# Mutants of a minibinder against a gamma carbonic anhydrase family protein

The target is a gamma carbonic anhydrase family protein from Aquirhabdus.

Target sequence: MLYCFEEYCPTTTVDSAETAWEGWVADSAAVIGQVRLGQSVSVWFGAVIRGDNALIEIGDFSNIQENSVLHTDAGITLSIGQYVTVGHQVTLHGCQIGDNSLIGINAVILNHAVIGKNCIIGANALIPERMVIPDNSIVMGSPGKIVKPASEAVEAMIRMSALHYAEHCKRFKTGLRIHTFE

Starting binder, the first working design: NSSKSRGLTAEIVMNVYRSLGVSNYPNYDEFFPAFIEELKKVAEEKGIDGEEDIEEFEEIKRDNL

In silico complex, binder last:
């Protein structure tokens, strides 16, 4: 569900009347206020994106999976690049995530943290405030530690995930219907 | 390693991905084993030791996808 809050409504980066926005937001998701959605972005069931304090922007072909929460504080833009996978039950708060990164299930990333391009943040990891993760890093643990570089092969694997979700959400957009038991 | 070319490249991985076509499979759980099998085949044909990359792909799929 898309919500306006005061004068702020969610927007897409597709402004032309000739180009349709090809993304999808599940009905049980909440996208609120100052949120900018890139082309082919998908927001899955139970996710909450609350742009009431500052801008939240999500780049093209990125996916925000089930029960993830995106929020920020006044003066801090939360930004997600292109081809980013945000796994189930992730908490992102006031951070920046570079292109083609994968945020593992149940990870937590806090204010002013910066995740580079082509990174994996492992499941259940904690990225403390202001921590900077260089490009091409694999991070694990709580608190997060860089355990090894991400290879070119891993970079491609992350891209495959993003492309999969961008395609798969089309099946939900057209094939999902309400069912009732008699 | 010293006896084979190092690791899989992004180009090889994406070429295999494109050649199989994810939309040709009912779901990702049927696509992924086929992708891994074709990737192993292509790595062998090119003389590339892709074993560590493939193990890492399987871990990423299991833990995050």
């Amino acid at each position: 569900m898309l919500y306006c809050f005061e004068e702020y409504c969610p927007t897409t980066t597709v402004d032309s009347a000739e180009t349709a926005w090809e993304g999808w937001v599940a009905d049980s998701a909440a996208v609120i206020g100052q949120v900018r959605l890139g082309q082919s972005v998908s927001v899955w069931f139970g996710a909450v994106i609350r742009g009431d304090n500052a801008l939240i922007e999500i780049g093209d072909f990125s996916n925000i999976q089930e029960n993830s929460v995106l929020h920020t504080d006044a003066g801090i833009t939360l930004s997600i690049g292109q081809y980013v996978t945000v796994g189930h039950q992730v908490t992102l708060h006031g951070c920046q995530i570079g292109d083609n990164s994968l945020i593992g299930i149940n990870a937590v990333i806090l204010n002013h943290a910066v995740i580079g391009k082509n990174c994996i943040i492992g499941a259940n990891a904690l990225i403390p405030e202001r921590m900077v993760i260089p490009d091409n890093s694999i991070v694990m643990g709580s608190p997060g530690k860089i355990v090894k570089p991400a290879s070119e092969a891993v970079e491609a694997m992350i891209r495959m995930s993003a492309l999969h979700y961008a395609e798969h959400c089309k099946r939900f957009k057209t094939g999902l219907r309400i069912h009732t038991f008699e | 390693n010293s006896s084979k070319s190092r690791g899989l490249t992004a180009e090889i991985v994406m070429n295999v991905y494109r050649s199989l076509g994810v939309s040709n499979y009912p779901n990702y759980d049927e696509f992924f084993p086929a992708f891994i099998e074709e990737l192993k085949k292509v790595a062998e044909e090119k003389g590339i030791d892709g074993e560590e990359d493939i193990e890492e792909f399987e871990e990423i799929k299991r833990d995050n996808l």

Every structure and ranking below is computed, so any effect on binding is a prediction, not a measurement.

## E56R

What happens when Glu56, on the binder's third helix, swaps its negative charge for a positive one? The E56R mutant ranks about level with the working design, which stays as it is. Glu56 forms a salt bridge with the target's Lys148 and lies against Val154. Arg56 still touches both, but now sets like charge beside Lys148. Elsewhere, the binder's Asp53 gains a hydrogen bond to the target's Ser151, and Phe57 gains contact with Val154. These additions may offset the lost salt bridge.

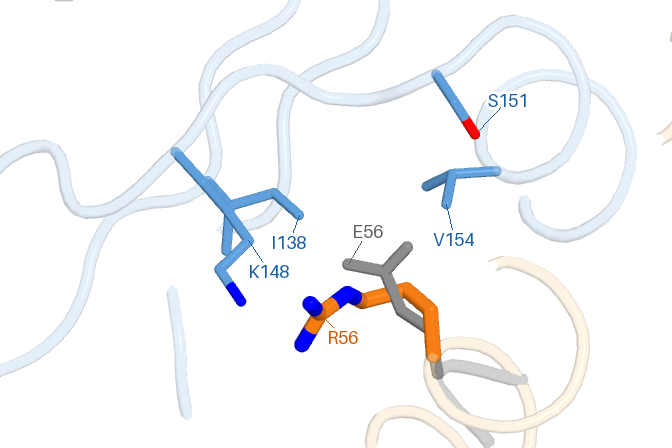
Close-up of E56R, with the old side chain in gray, the new one in orange and the target's Ile138, Lys148, Ser151 and Val154 in blue. Each close-up shows one of several predicted models, with close polar atoms joined by dashes; some don't hold up in repeat predictions, and the text doesn't count them.

## F32S

Phe32 sits on helix 2. Can a small, polar serine stand in for its large aromatic ring? By the score, the F32S mutant is neither superior nor inferior, and the working design is kept. Phe32 rests on the target's Met157, while Ser32 makes no lasting contact, as expected of so short a side chain. The binder's Phe57 and Ile60 also lose some contacts, and Asn64 trades Leu102 for Gly122 and a backbone hydrogen bond with Ile105. That new bond may be part of why the ranking holds, though the contacts do not settle it.

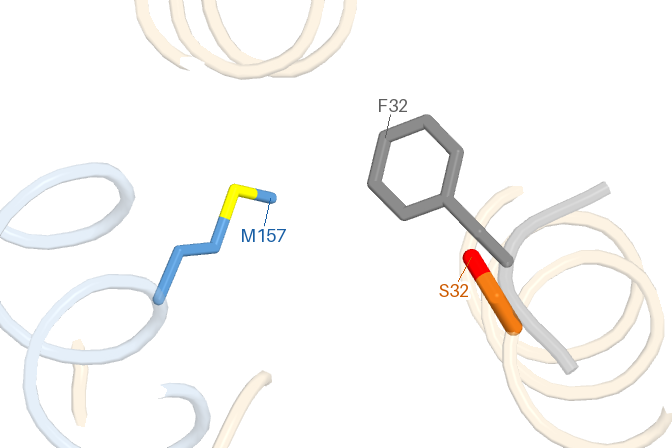
Close-up of F32S beside the target's Met157.

## Y17F

Does Tyr17, on helix 1, need its hydroxyl group? The Y17F substitution removes only that group, and the mutant ties with the working design, which remains in place. Tyr17 lies against the target's Met160 and Leu163, and Phe17 does the same. The binder's Val22 also picks up contact with His164. The aromatic ring probably supplies most of what this greasy spot uses, with the hydroxyl adding little.

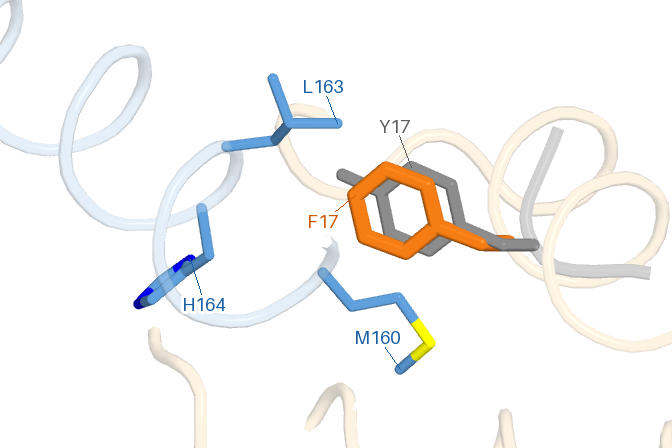
Close-up of Y17F with the target's Met160, Leu163 and His164.

## D63L

Asp63 is near the end of helix 3. What does replacing its charge with a greasy leucine do? The D63L mutant shows no real change in rank, so it is not carried forward. Asp63 only grazes the target's Ala123, and Leu63 does little more, brushing Ala123 and Ile105. A side chain with so little to touch probably has little influence, whatever its polarity.

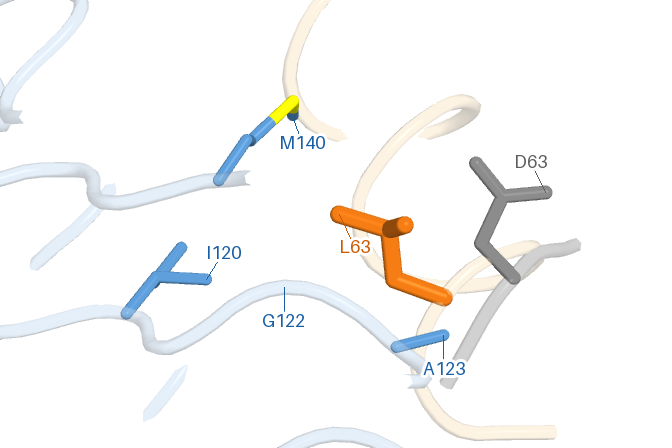
Close-up of D63L with the target's Ile120, Gly122, Ala123 and Met140.

## Y17L

Back at position 17 on helix 1, would a greasy side chain without a ring serve as well as tyrosine? The Y17L mutant ranks lower, and the working design stands. Tyr17 contacts the target's Met160 and Leu163. For Leu17 the model offers no placement reliable enough to read contacts from. Since Phe17 holds its rank here and Leu17 does not, the flat, bulky ring is probably what matters, more than greasiness alone.

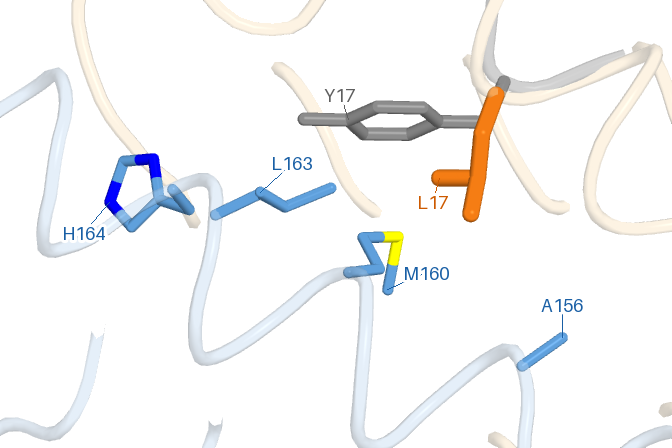
Close-up of Y17L with the target's Ala156, Met160, Leu163 and His164.

## Y28W

Tyr28 is on helix 2. Is there room, and any use, for the larger ring system of tryptophan? The Y28W mutant comes out even with the working design, which is retained. Tyr28 lies against the target's His164. Trp28 keeps that contact and reaches Met160 as well, consistent with its greater size. The extra contact brings no predicted gain, and the contacts do not show why.

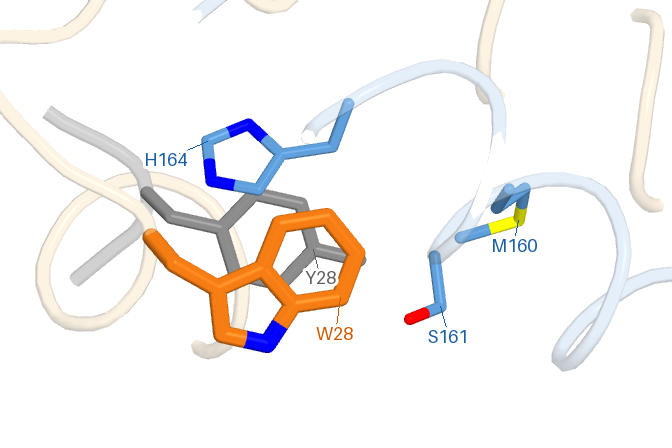
Close-up of Y28W with the target's Met160, Ser161 and His164.

## V13I + F35T + E56F

What if three positions change at once: Val13 on helix 1 gets slightly bigger, Phe35 on helix 2 becomes small and polar, and Glu56 on helix 3 becomes aromatic? The triple mutant is inferior by the score and is set aside. In the working design, Val13 touches the target's Ala156, Phe35 covers Met160, and Glu56 pairs with Lys148 and meets Val154. None of the three replacements is placed with enough confidence to read its contacts. Losing the ring at position 35 could plausibly hurt, but this mutant alone cannot assign the blame.

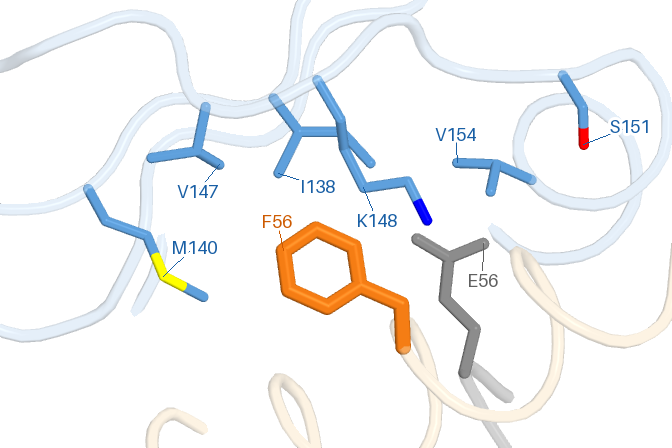
Close-up of E56F in the triple mutant, with the target's Ile138, Met140, Val147, Lys148, Ser151 and Val154.

## Y28D

Can a short, negatively charged aspartate replace the ring of Tyr28 on helix 2? The Y28D mutant ranks on a par with the working design, which does not change. Tyr28 lies against the target's His164. Asp28 still touches that histidine and adds a hydrogen bond to it, while the binder's Phe32 loses Met157 and Leu65 loses Ser161. The new polar contact may make up for what is lost.

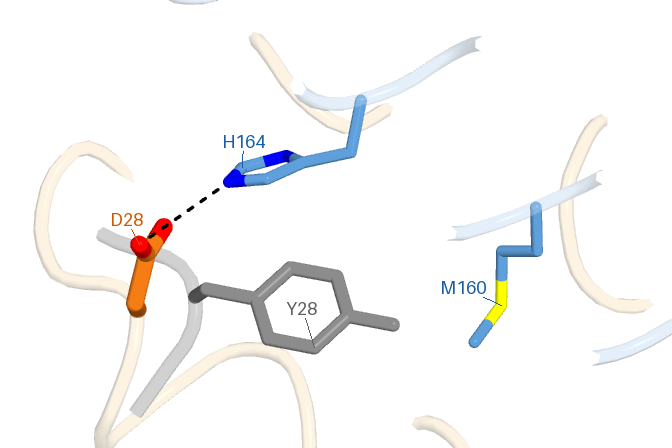
Close-up of Y28D with the target's Met160 and His164.

## K61E + D63S + L65V

What do three substitutions at the binder's tail do together: a charge reversal at Lys61, a loss of charge at Asp63 (both on helix 3), and a trimmed side chain at Leu65 in the loop beyond? The ranking hardly moves, and the working design carries on. Residue 61 skims the target's Met157 before and after. Residue 63 stays at the margin, near Ala123 and now Ile105. Leu65 rests on Leu102 and Ser161, whereas Val65 has only faint contacts with Gln65, His88, Ile105 and Tyr165. The tail seems tolerant, though the separate effects could be cancelling out.

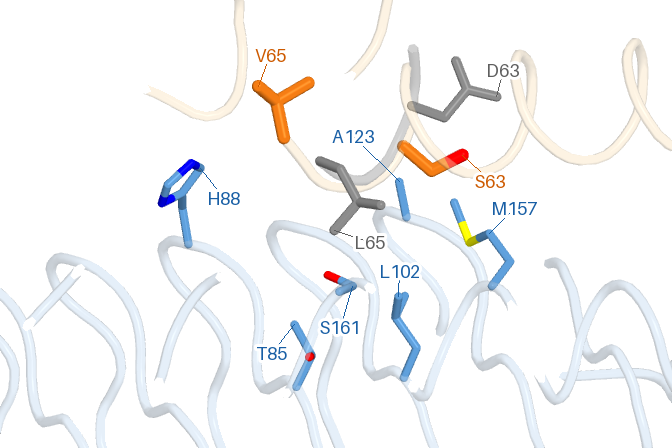
Close-up of D63S and L65V with the target's Thr85, His88, Leu102, Ala123, Met157 and Ser161.

## E56F

What does phenylalanine do at position 56 of helix 3 when it is the only substitution? The E56F mutant ranks about the same as the working design, which is kept. Glu56's salt bridge with the target's Lys148 is gone, but Phe56 lies against Ile120, Ile138, Lys148 and Val154. Asp53 gains a hydrogen bond to Ser151, and Ile60 loses Val154. Greasy contact probably compensates for the lost charge pair. The result also suggests that E56F is not enough by itself to explain the weaker triple mutant.

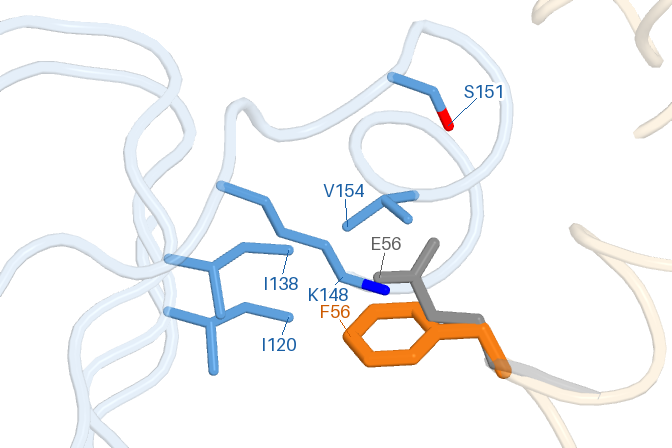
Close-up of E56F with the target's Ile120, Ile138, Lys148, Ser151 and Val154.

## R18Y + P26R + F57L

What follows when Arg18 on helix 1 becomes aromatic, Pro26 in the loop before helix 2 becomes a charged arginine, and Phe57 on helix 3 becomes a smaller leucine? This mutant ranks far higher and becomes the working design. Arg18 has no lasting contact, while Tyr18 lightly touches the target's Leu163. Residue 26 keeps its backbone hydrogen bond to Arg171. Leu57 holds Phe57's contacts with Ala153 and Met157 and adds Val154. The binder's Met14 and Lys61 gain contact with Met160 and Met157, while Asn64 loses Leu102. More greasy contact may contribute, but the gain belongs to the trio, since no mutant separates them.

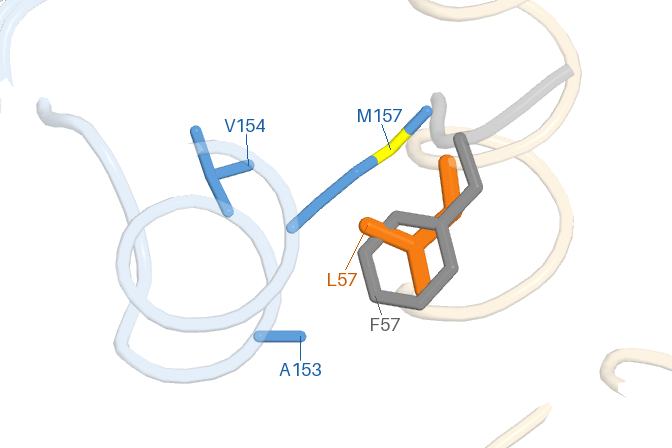
Close-up of F57L in the triple mutant, with the target's Ala153, Val154 and Met157.

## Y28R

In this new working design, what does a long, positively charged arginine do at position 28 on helix 2? The Y28R mutant ranks lower and is dropped. Both Tyr28 and Arg28 touch the target's His164, and the binder's Leu65 loses Ser161. Histidine can carry positive charge, so arginine may be a poor neighbor for it where aspartate was tolerated. That comparison is loose, because aspartate was tried in the earlier design.

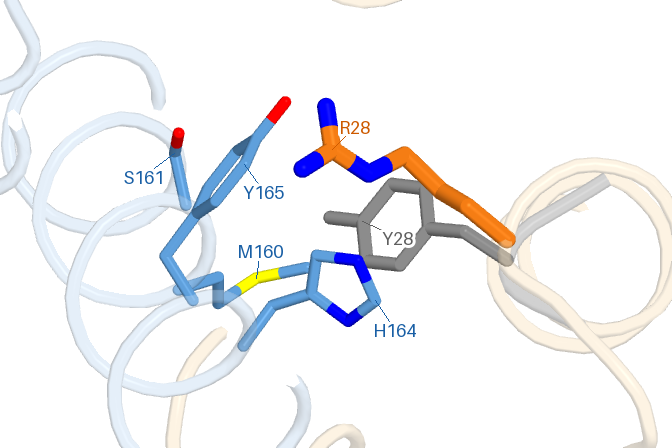
Close-up of Y28R with the target's Met160, Ser161, His164 and Tyr165.

## L57M

Leu57 on helix 3 is now part of the working design. Does it matter if another greasy side chain, the longer methionine, takes its place? The L57M mutant is superior by the score and becomes the working design. Leu57 touches the target's Ala153, Val154 and Met157. Met57 keeps the first and last but gives up Val154, while the binder's Asn64 regains Leu102. The position stays greasy throughout, and these small shifts do not clearly explain the improvement.

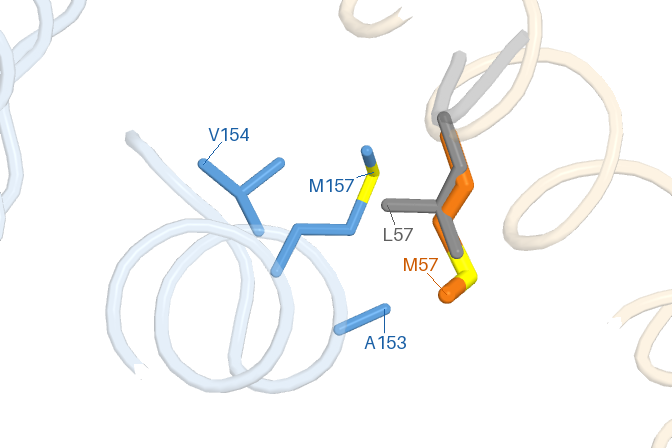
Close-up of L57M with the target's Ala153, Val154 and Met157.

## Y28F

What if Tyr28 on helix 2 loses only its hydroxyl? The Y28F mutant ranks far lower, and the working design stays put. Tyr28 lies against the target's His164, but Phe28 has no lasting contact. The whole binder shifts in the model, and Ile60 loses Met157. Losing a polar group beside a histidine may matter, yet so small a substitution does not obviously account for so large a drop.

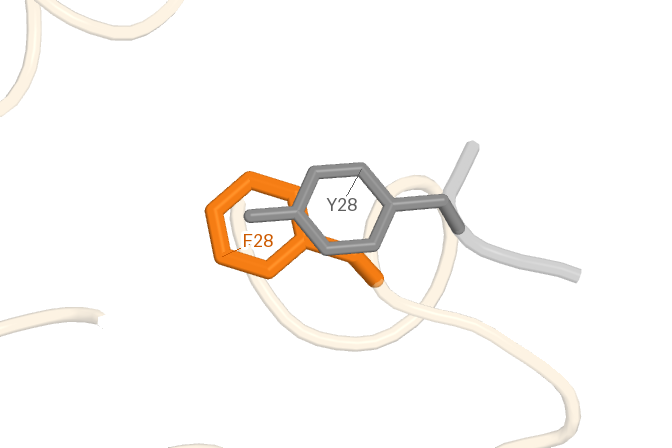
Close-up of Y28F, with the old binder laid onto the new pose and no target residue near enough to be drawn.

## Y17F, in the current working design

Tyr17 on helix 1 loses its hydroxyl once more, now alongside Tyr18, Arg26 and Met57. Does the new setting alter the result? This time the Y17F mutant ranks higher and becomes the working design. Phe17 keeps Tyr17's contacts with the target's Met160 and Leu163, and the binder's Val22 gains His164. The same contacts accompanied a tie in the starting design, so they cannot fully explain the gain. The surrounding substitutions may make the difference.

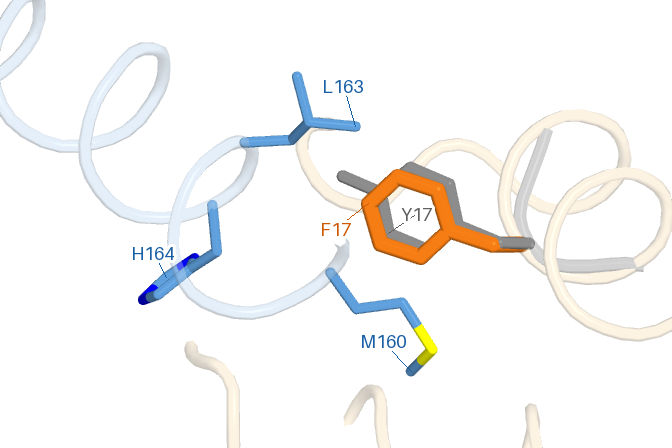
Close-up of Y17F in the later design, with the target's Met160, Leu163 and His164.

## The final design

The best design overall is this last mutant, which carries Y17F + R18Y + P26R + F57M relative to the start and ranks far higher than it.

Final sequence: NSSKSRGLTAEIVMNVFYSLGVSNYRNYDEFFPAFIEELKKVAEEKGIDGEEDIEEMEEIKRDNL

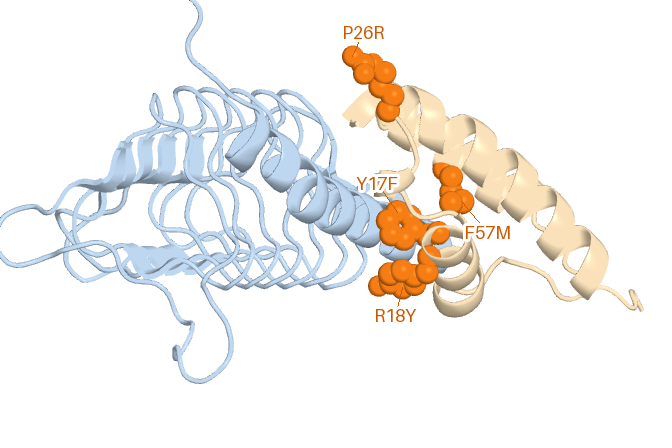
The whole final complex, with the target in pale blue, the binder in pale orange and the side chains that differ from the start as orange spheres.

## What this target wants from a binder

The predictions favor a largely greasy surface laid over the target's helical residues Ala153, Val154, Ala156, Met157, Met160 and Leu163. In the final model, Val13, Met14 and Phe17 on helix 1, Phe32 and Phe35 on helix 2, and Met57 and Ile60 on helix 3 supply it. Ala10 and Arg26 add backbone hydrogen bonds to Glu152 and Arg171.

Position 17 favors an aromatic ring: phenylalanine matches or beats tyrosine, and leucine ranks lower. Position 57 suits a greasy side chain, with methionine ahead of leucine; how phenylalanine compares is unclear, because it was replaced only as part of a trio. Position 28, beside His164, is best left as tyrosine. Tryptophan and aspartate tie with it in the starting design, but arginine and especially phenylalanine fall behind in later ones.

Position 56 is forgiving: glutamate's salt bridge with Lys148 is reasonable, yet arginine and phenylalanine do as well. Position 32 tolerates serine in the starting design, and the tail around 61, 63 and 65 tolerates the changes tried. The predictions advise against a ringless side chain at 17, arginine or phenylalanine at 28, and the combination V13I + F35T + E56F, whose culprit remains unknown.